Target: DUF4783 domain-containing protein, from Bacteroidota
Target sequence: MLKKKLWVVLLSVMSISLSAQSFEKALEQVKVGFVGGNYAVISDLFSESVDLTVLKTDGIYSKAQAKGVLKSFFENEKPKSFQLKHQGSSKDGTVYAIGLYESVRKSYRVYALFKSKDGIYTVVQLQIEEDL
Starting binder, a nanobody: QVQLVESGGGLAKPGGSLRLSCVATGTISEINIMGWYRQAPGKDRELVAEITSDGNIDYADSVKGRFTISRDDAKNAVYLQMSDLKSEDTAVYYCNIDLISISPGRLRPSIYWGQGTRVTVSS

Predicted structure:
């Protein structure tokens, strides 16, 4: 009886953790990705088509192509730190985040636009530009 | 197009006060982040203080308790009240804004910097 109730509680907690991709969890995944220079962690959040601006690279890319662009960026711009500056929602209900990425070479301003579909948040736009 | 006009810099003695002002002009809908950075001779530009449209404030550790940032959204202005000035506060101070324009499906950020106002603290 006790083990059965413990299993039900454990399954409920695991189900909540596995099924929920709140904005806070999606944002944390972006933060962890930038902190570690982990392009795969960030690209897992991409929609199938993403509006990507990374320095001079600007356009609409597939998830796989955008992952490659991020890989090249982190290879040239090794991570030093990442700090969330601001997050908010627009009047049309989209959600965004602004961060500061410090590489060992330069400072970058990072912008991410998120959309929710069926309770899952994806990054539909990512922009990385030099901060001065 | 947006332009930033900084004022209030100058010469101060240790323990003195200055008030920096920065006014953004042009076509502006909403400014998400406003702030002050500084650059001392031979050093990298560093954050001094920033304030978000939600009223969240962040200060560099070196200025906490001495400097106060505020914003006036009606005037598109940001202010830095500097008190108990020290020689290490000597720098060029830059106003910065981060303005986001959102259209359907697209976020367009714009970052603007002032030309800087010099603050010199010397006895």
């Amino acid at each position: 009886m006790l083990k059965k109730k413990l299993w039900v509680v454990l399954l409920s907690v695991m189900s909540i953790s596995l099924s929920a991709q709140s904005f806070e969890k999606a944002l944390e995944q972006v933060k962890v990705g930038f902190v570690g220079g982990n392009y795969a962690v960030i690209s897992d959040l991409f929609s199938e088509s993403v509006d990507l601006t990374v320095l001079k690279t600007d356009g609409i890319y597939s998830k796989a192509q955008a992952k490659g662009v991020l890989k090249s960026f982190f290879e040239n711009e090794k991570p030093k730190s990442f700090q969330l500056k601001h997050q908010g929602s627009s009047k049309d209900g989209t959600v965004y985040a602004i961060g500061l990425y410090e590489s060992v070479r330069k400072s970058y301003r990072v912008y991410a636009l998120f959309k929710s579909k069926d309770g899952i948040y994806t990054v539909v736009q990512l922009q990385i530009e030099e901060d001065l | 197009q947006v332009q930033l006009v900084e004022s209030g810099g100058g010469l101060a003695k240790p323990g003195g006060s200055l008030r920096l002002s920065c006014v953004a002009t042009g076509t502006i809908s909403e400014i998400n982040i406003m702030g002050w950075y500084r650059q001392a001779p031979g050093k990298d530009r560093e954050l001094v203080a920033e304030i978000t449209s939600d009223g969240n404030i962040d200060y560099a550790d070196s200025v906490k308790g001495r400097f106060t940032i505020s914003r006036d959204d009606a005037k598109n202005a940001v202010y830095l009240q500097m008190s108990d000035l020290k020689s290490e506060d000597t720098a060029v101070y830059y106003c910065n804004i981060d303005l986001i324009s959102i259209s359907p499906g697209r976020l367009r950020p714009s970052i603007y910097w002032g030309q800087g106002t010099r603050v010199t603290v010397s006895s």

Structures and outcomes alike are computed, not measured: each effect is read by comparing predicted interfaces, and whether any design really binds is unknown. Residues are numbered sequentially along each chain.

Problem: The starting nanobody is the first incumbent. A variant carries D98G/R106K/P109T, all in the long CDR3 loop. In the incumbent, D98 forms a salt bridge with the target's R109 and both hydrogen-bonds to and packs against the target's Y111. R106 forms a salt bridge with the target's D51, and P109 rests on the target's Y111 and Q127. How is the effect of D98G/R106K/P109T on interface affinity classified: enhancing, neutral, or detrimental?

Solution: Detrimental, by prediction, so the incumbent stays. The model does not settle on a placement for this variant, and no new contacts can be read. Glycine has no side chain to replace the contacts of D98, which may contribute, but lysine keeps the positive charge at 106, and three substitutions made together cannot be told apart.

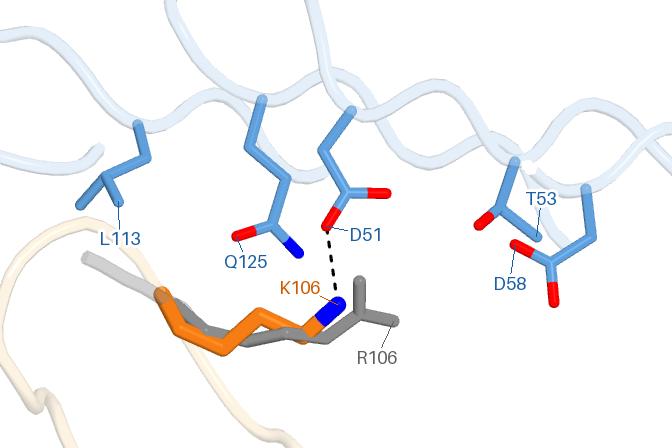
Close-up of R106K near the target's D51, D58 and Q125, with the old side chain in gray, the new one in orange and the target's residues in blue. These views use one predicted model apiece and draw its polar contacts as dashes; the text counts only contacts that most of the models share.

Problem: R106Y now stands alone. In the incumbent, R106 sits in CDR3 and pairs its positive charge with the negative charge of the target's D51. Could I trouble you to assess whether R106Y is expected to make this a better or a worse binder?

Solution: A worse binder, as modelled; R106 is kept. Again the predicted pose is too uncertain to show what Y106 touches. A likely reason is that tyrosine, though large and able to hydrogen-bond, carries no positive charge to answer D51.

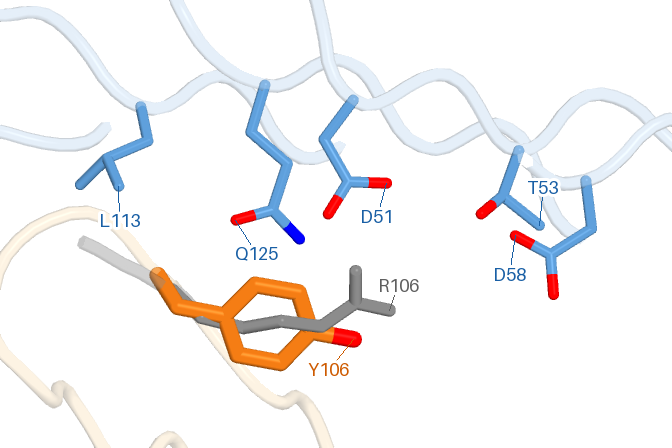
Close-up of R106Y near the target's D51, D58, L113 and Q125.

Problem: The next variant is D98L, again in CDR3. D98 is the residue with the salt bridge to the target's R109 and the hydrogen bond and packing to the target's Y111. Is predicted binding to the target enhanced by the D98L variant?

Solution: Yes, enhanced, and L98 enters the incumbent. L98 still packs against the target's Y111, now without the salt bridge or hydrogen bond. Elsewhere, the binder's I31 gains packing on the target's Y96, T52 gains packing on H86, and Y37 hydrogen-bonds to R109. In exchange, N32 loses its hydrogen bond to Y96 and I33 its packing on I98. The inference is that a greasy side chain suits the aromatic face of Y111 better than a charged one, enough to outweigh the lost salt bridge.

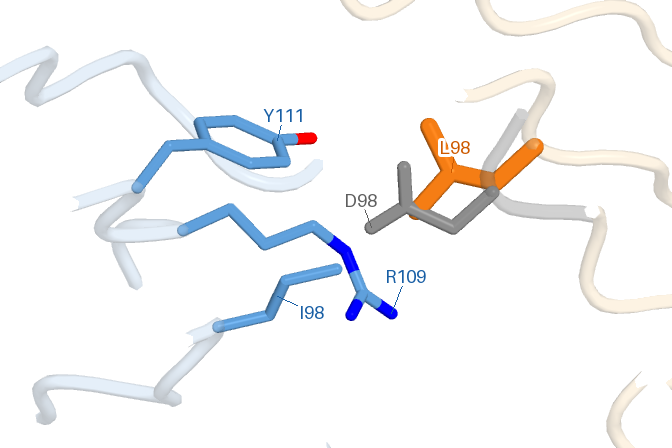
Close-up of D98L with the target's I98, R109 and Y111.

Problem: A variant combines T52G/G105D/R106F. T52, in CDR2, packs on the target's H86. G105, in CDR3, only grazes the target's L113 and Q125, while its neighbour R106 holds the salt bridge to D51. Does the binder bind the target better with T52G/G105D/R106F, according to the prediction?

Solution: No, worse, so all three substitutions are dropped. D105 does find a salt bridge, with the target's K115, and F106 packs on D51 and Q125. G52, however, scarcely meets H86. Farther off, the binder's E50 loses its salt bridge to the target's K85, I31 leaves Y96 and I100 leaves Y111, although N32, Y37 and D54 each pick up a contact. Phenylalanine cannot replace arginine's charge beside D51, which probably matters, but the trio does not isolate it.

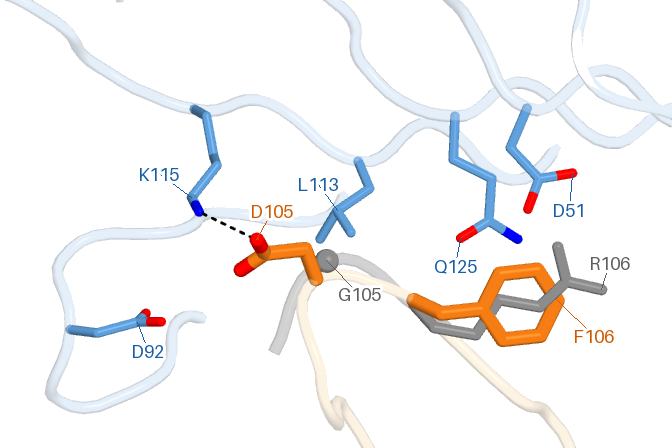
Close-up of R106F and G105D with the target's D51, K115 and Q125.

Problem: P109L changes a proline near the end of CDR3 that lies against the target's Y111 and Q127. How is its effect on interface affinity classified: enhancing, neutral, or detrimental?

Solution: Detrimental, again as a prediction, and P109 remains. L109 packs on the same two target residues, so the local contacts do not explain the result. The differences lie elsewhere: the binder's E50 exchanges its salt bridge with the target's K85 for one with R109, I33 no longer packs on H86, and Y37 loses its hydrogen bond to R109. Whether these shifts cause the loss is unclear.

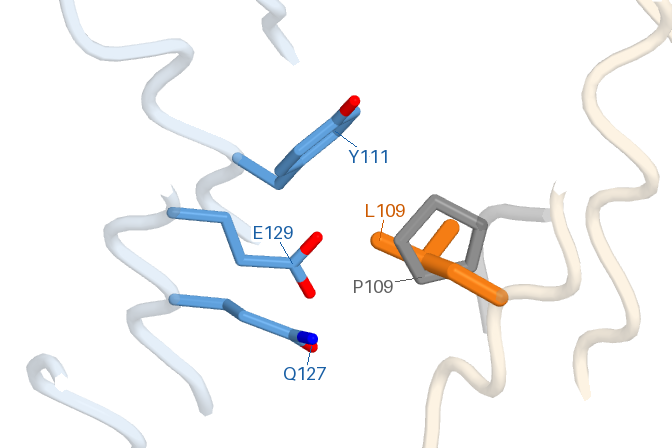
Close-up of P109L with the target's Y111, Q127 and E129.

Problem: I111H lies two positions further along CDR3. In the incumbent, I111 has only slight contact with the target's Y111. Could I trouble you to assess whether I111H is predicted to give a better or a worse binder?

Solution: A better binder, by prediction, and H111 joins L98 in the incumbent. H111 hydrogen-bonds to the target's E129. Around it, the binder's R45 packs on L132, D58 packs on K85, and E50 moves its salt bridge from K85 to R109. The likely reason is polarity: histidine can form a hydrogen bond with acidic E129, whereas isoleucine cannot.

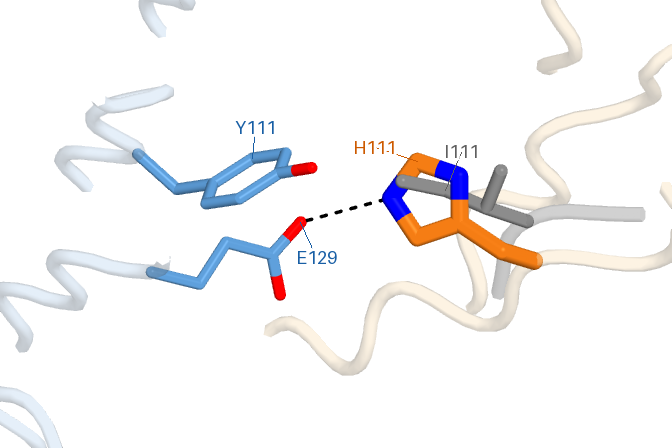
Close-up of I111H with the target's Y111 and E129.

Problem: A variant carries L98D/S103R/H111F, all in CDR3. L98 packs on the target's Y111, S103 has marginal contact with the target's D92, and H111 hydrogen-bonds to E129. Is predicted binding to the target enhanced by the L98D/S103R/H111F variant?

Solution: No, strongly diminished, and the incumbent is unchanged. No dependable placement emerges, so the new contacts are unknown. Phenylalanine's side chain cannot hydrogen-bond to E129, and L98D restores the aspartate that leucine replaced, so either could plausibly hurt. The share owed to each, or to S103R, cannot be separated.

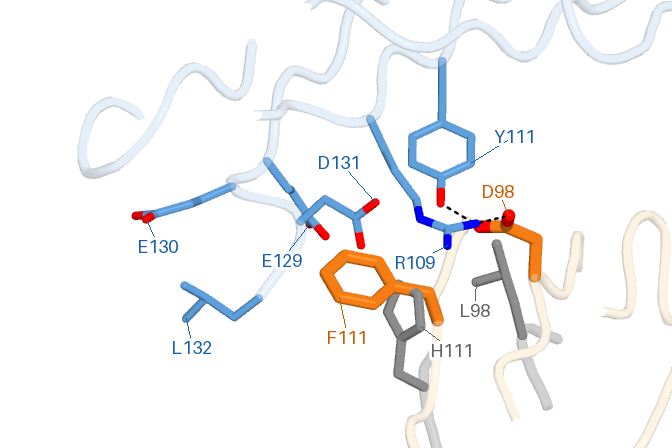
Close-up of H111F and L98D with the target's R109, Y111 and E129.

Problem: R106S puts a small, uncharged residue where R106 forms its salt bridge with the target's D51. Does the binder bind the target better with R106S, as far as the model can tell?

Solution: No, worse; arginine stays at 106. S106 makes only fleeting contact with the target's L113 and Q125. The binder's L98 gains packing on R109, but D58 loses its packing on K85 and I102 its packing on S90. The simplest inference is that serine is too short and lacks the charge to engage D51.

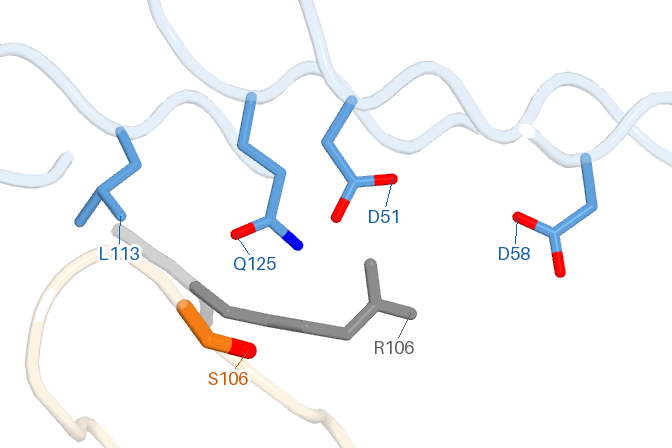
Close-up of R106S with the target's D51, D58, L113 and Q125.

Problem: A variant joins I33A in CDR1 with P104L and R106K in CDR3. I33 packs on the target's H86, P104 lightly brushes D92, and R106 holds its salt bridge with D51. How is the effect of I33A/P104L/R106K on interface affinity classified: enhancing, neutral, or detrimental?

Solution: Detrimental, and by a wide predicted margin, so none of the three is kept. The variant has no reliable modelled pose. Alanine offers much less surface than isoleucine for packing on H86, which may contribute. Lysine again fails only in company, so its own effect at 106 remains unknown.

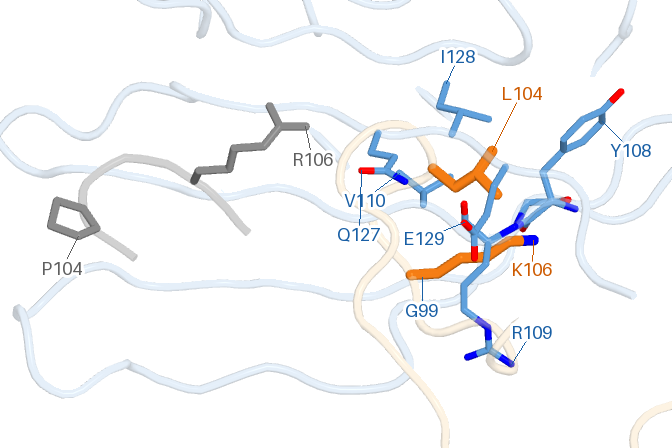
Close-up of R106K and P104L, with the variant laid onto the earlier design's pose, near the target's Y101, R109 and E129.

Problem: A variant carries I57P/L99E/I100V. I57, in CDR2, and L99, in CDR3, have no steady contact with the target. I100, also in CDR3, packs on the target's I98 and Y111. Could I trouble you to assess whether I57P/L99E/I100V should yield a better or a worse binder?

Solution: A better binder, on prediction, and all three substitutions are carried forward. P57 and E99 still touch nothing steadily, and V100 keeps Y111 but gives up I98. The binder's Y37 gains packing on D131, while E50 loses a hydrogen bond to H86, D58 its packing on K85, and L107 its packing on Y96. The contacts, mostly losses, do not explain the gain, and no single substitution can be credited.

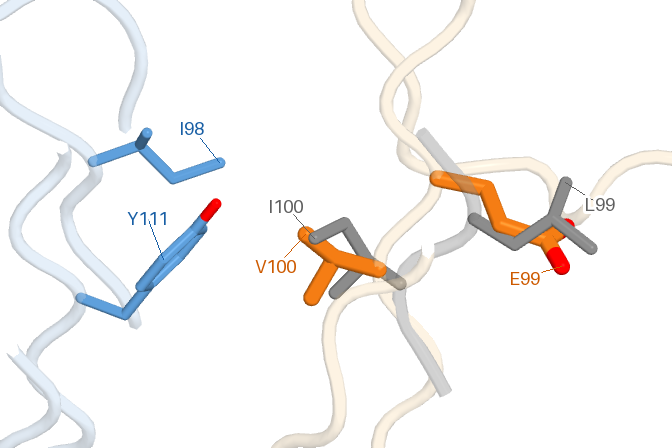
Close-up of I100V and L99E with the target's I98 and Y111.

Problem: S103T/P104G/R108F changes three more CDR3 positions. S103 and R108 have no steady contact with the target, and P104 only skims D92. Is predicted binding to the target enhanced by the S103T/P104G/R108F variant?

Solution: Yes, enhanced, and the three substitutions join the incumbent. None of T103, G104 and F108 makes a steady contact with the target, so the improvement has no visible source at the interface. An effect on the loop itself is possible, but nothing here shows it.

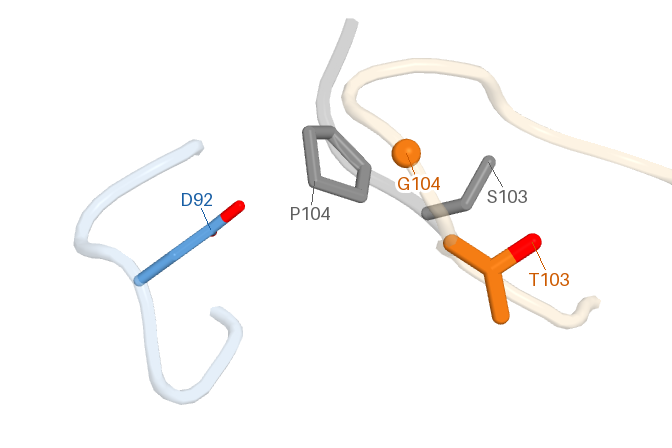
Close-up of P104G and S103T with the target's D92.

Problem: L107H is a single substitution in CDR3. L107 packs on the target's Y111, and its backbone hydrogen-bonds to Q125. Does the binder bind the target better with L107H, in the model's estimate?

Solution: No, far worse, and L107 is retained. H107 actually touches more: it packs on the target's Y111, A112 and L113 and hydrogen-bonds to Q125. R106 also gains a salt bridge with D58, while P109 loses Q127. More contacts do not mean a better prediction here. Perhaps a polar ring is a poor match for a largely greasy patch.

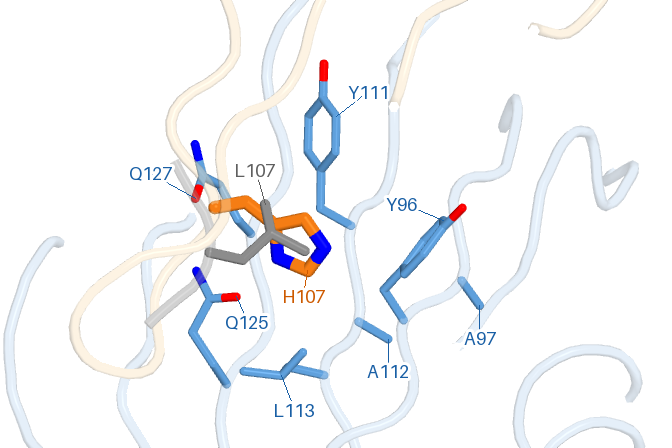
Close-up of L107H with the target's Y111, A112, L113 and Q125.

Problem: S101I places a greasy residue at a CDR3 position with no steady contact with the target. How is its effect on interface affinity classified: enhancing, neutral, or detrimental?

Solution: Neutral, as predicted, so the incumbent keeps S101. I101 finds no steady partner on the target either, which fits the lack of effect.

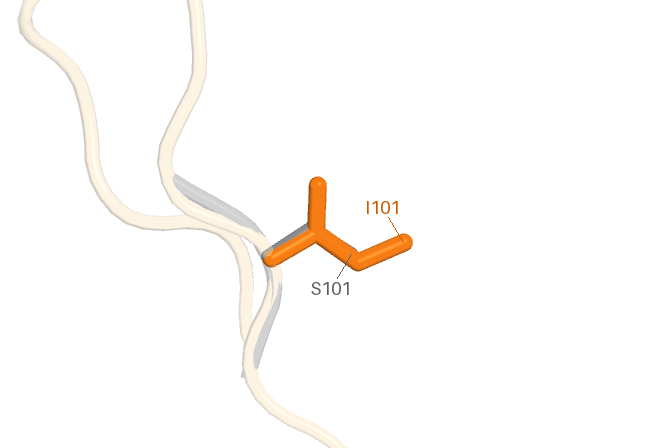
Close-up of S101I, with no target residue close enough to be drawn.

Problem: A variant combines S53F in CDR2 with L98V and L107Q in CDR3. S53 hydrogen-bonds to the target's H86, L98 packs on R109 and Y111, and L107 packs on Y111 with its backbone bonded to Q125. Could I trouble you to assess whether S53F/L98V/L107Q is modelled as a better or a worse binder?

Solution: A much worse binder, by prediction; the incumbent holds. The whole binder shifts on the target. F53 packs on S90 and Y96, V98 keeps only Y111, and Q107 has little more than a glancing contact with T53. The binder's E30 gains contacts with S90 and K91, but I33 loses H86 and Y37 loses its hydrogen bonds to R109 and D131. Polar glutamine is a doubtful substitute for leucine, though the three effects remain entangled.

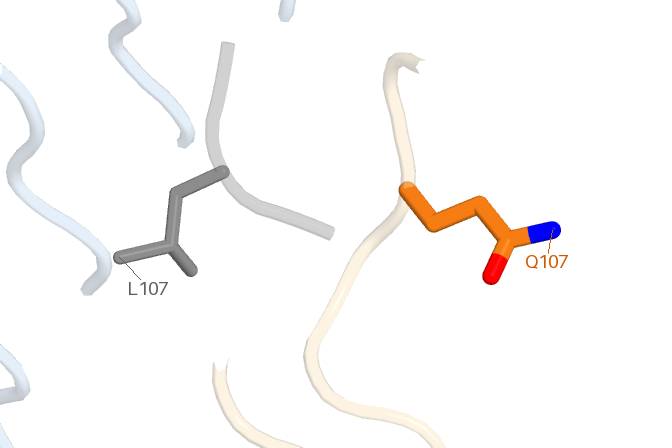
Close-up of L107Q, with the old binder laid onto the new pose and no target residue close enough to be drawn.

Problem: A variant carries N32W in CDR1, D58T in CDR2 and L107E in CDR3. N32 has faint contact with the target's H86. D58 hydrogen-bonds to Q83 and forms a salt bridge with K85. L107 packs on Y111 and bonds to Q125 through its backbone. Is predicted binding to the target enhanced by the N32W/D58T/L107E variant?

Solution: No, severely diminished, and the incumbent is not replaced. The model gives no trustworthy pose. Threonine has no charge to pair with K85, and glutamate brings one to a greasy position; either may weaken the interface, but the test does not separate them.

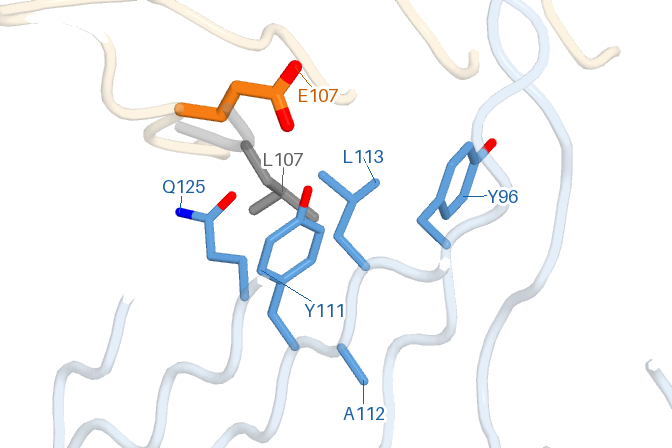
Close-up of L107E with the target's Y96, Y111, L113 and Q125.

Problem: Which design is the overall best, and what does it contain?

Solution: It is the incumbent carrying D98L, I111H, I57P/L99E/I100V and S103T/P104G/R108F, predicted to be far better than the starting nanobody.
Final binder: QVQLVESGGGLAKPGGSLRLSCVATGTISEINIMGWYRQAPGKDRELVAEITSDGNPDYADSVKGRFTISRDDAKNAVYLQMSDLKSEDTAVYYCNILEVSITGGRLFPSHYWGQGTRVTVSS

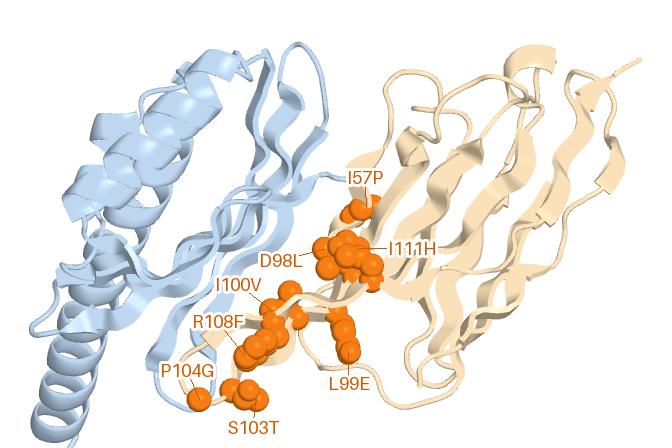
The whole final complex, with the target in pale blue, the binder in pale orange and the side chains that differ from the start as orange spheres.

Problem: What does this target want from a binder?

Solution: The predictions favor a greasy CDR3 core with charged and polar contacts around it. At 107, leucine against the target's Y111 is the choice to keep: histidine alone is far worse, and glutamine and glutamate appear only in losing groups. At 98, leucine beats aspartate in a direct swap; glycine and valine fail only in company. At 106, arginine facing D51 is favored, since tyrosine and serine each lose alone, while lysine and phenylalanine are untested by themselves. At 111, histidine beside E129 improves on isoleucine. At 109, proline is preferred to leucine, for reasons the contacts leave open.

In CDR2, acidic E50 and D58 suit the target's basic K85, and E50 also reaches R109; in CDR1, I33 packs on H86. These roles rest on contacts more than on isolated tests. The predictions advise against polar replacements at 107 and uncharged ones at 106, and against judging a design by its number of contacts. The grouped changes at 57, 99 and 100, and at 103, 104 and 108, help as sets, with no single residue shown to be responsible.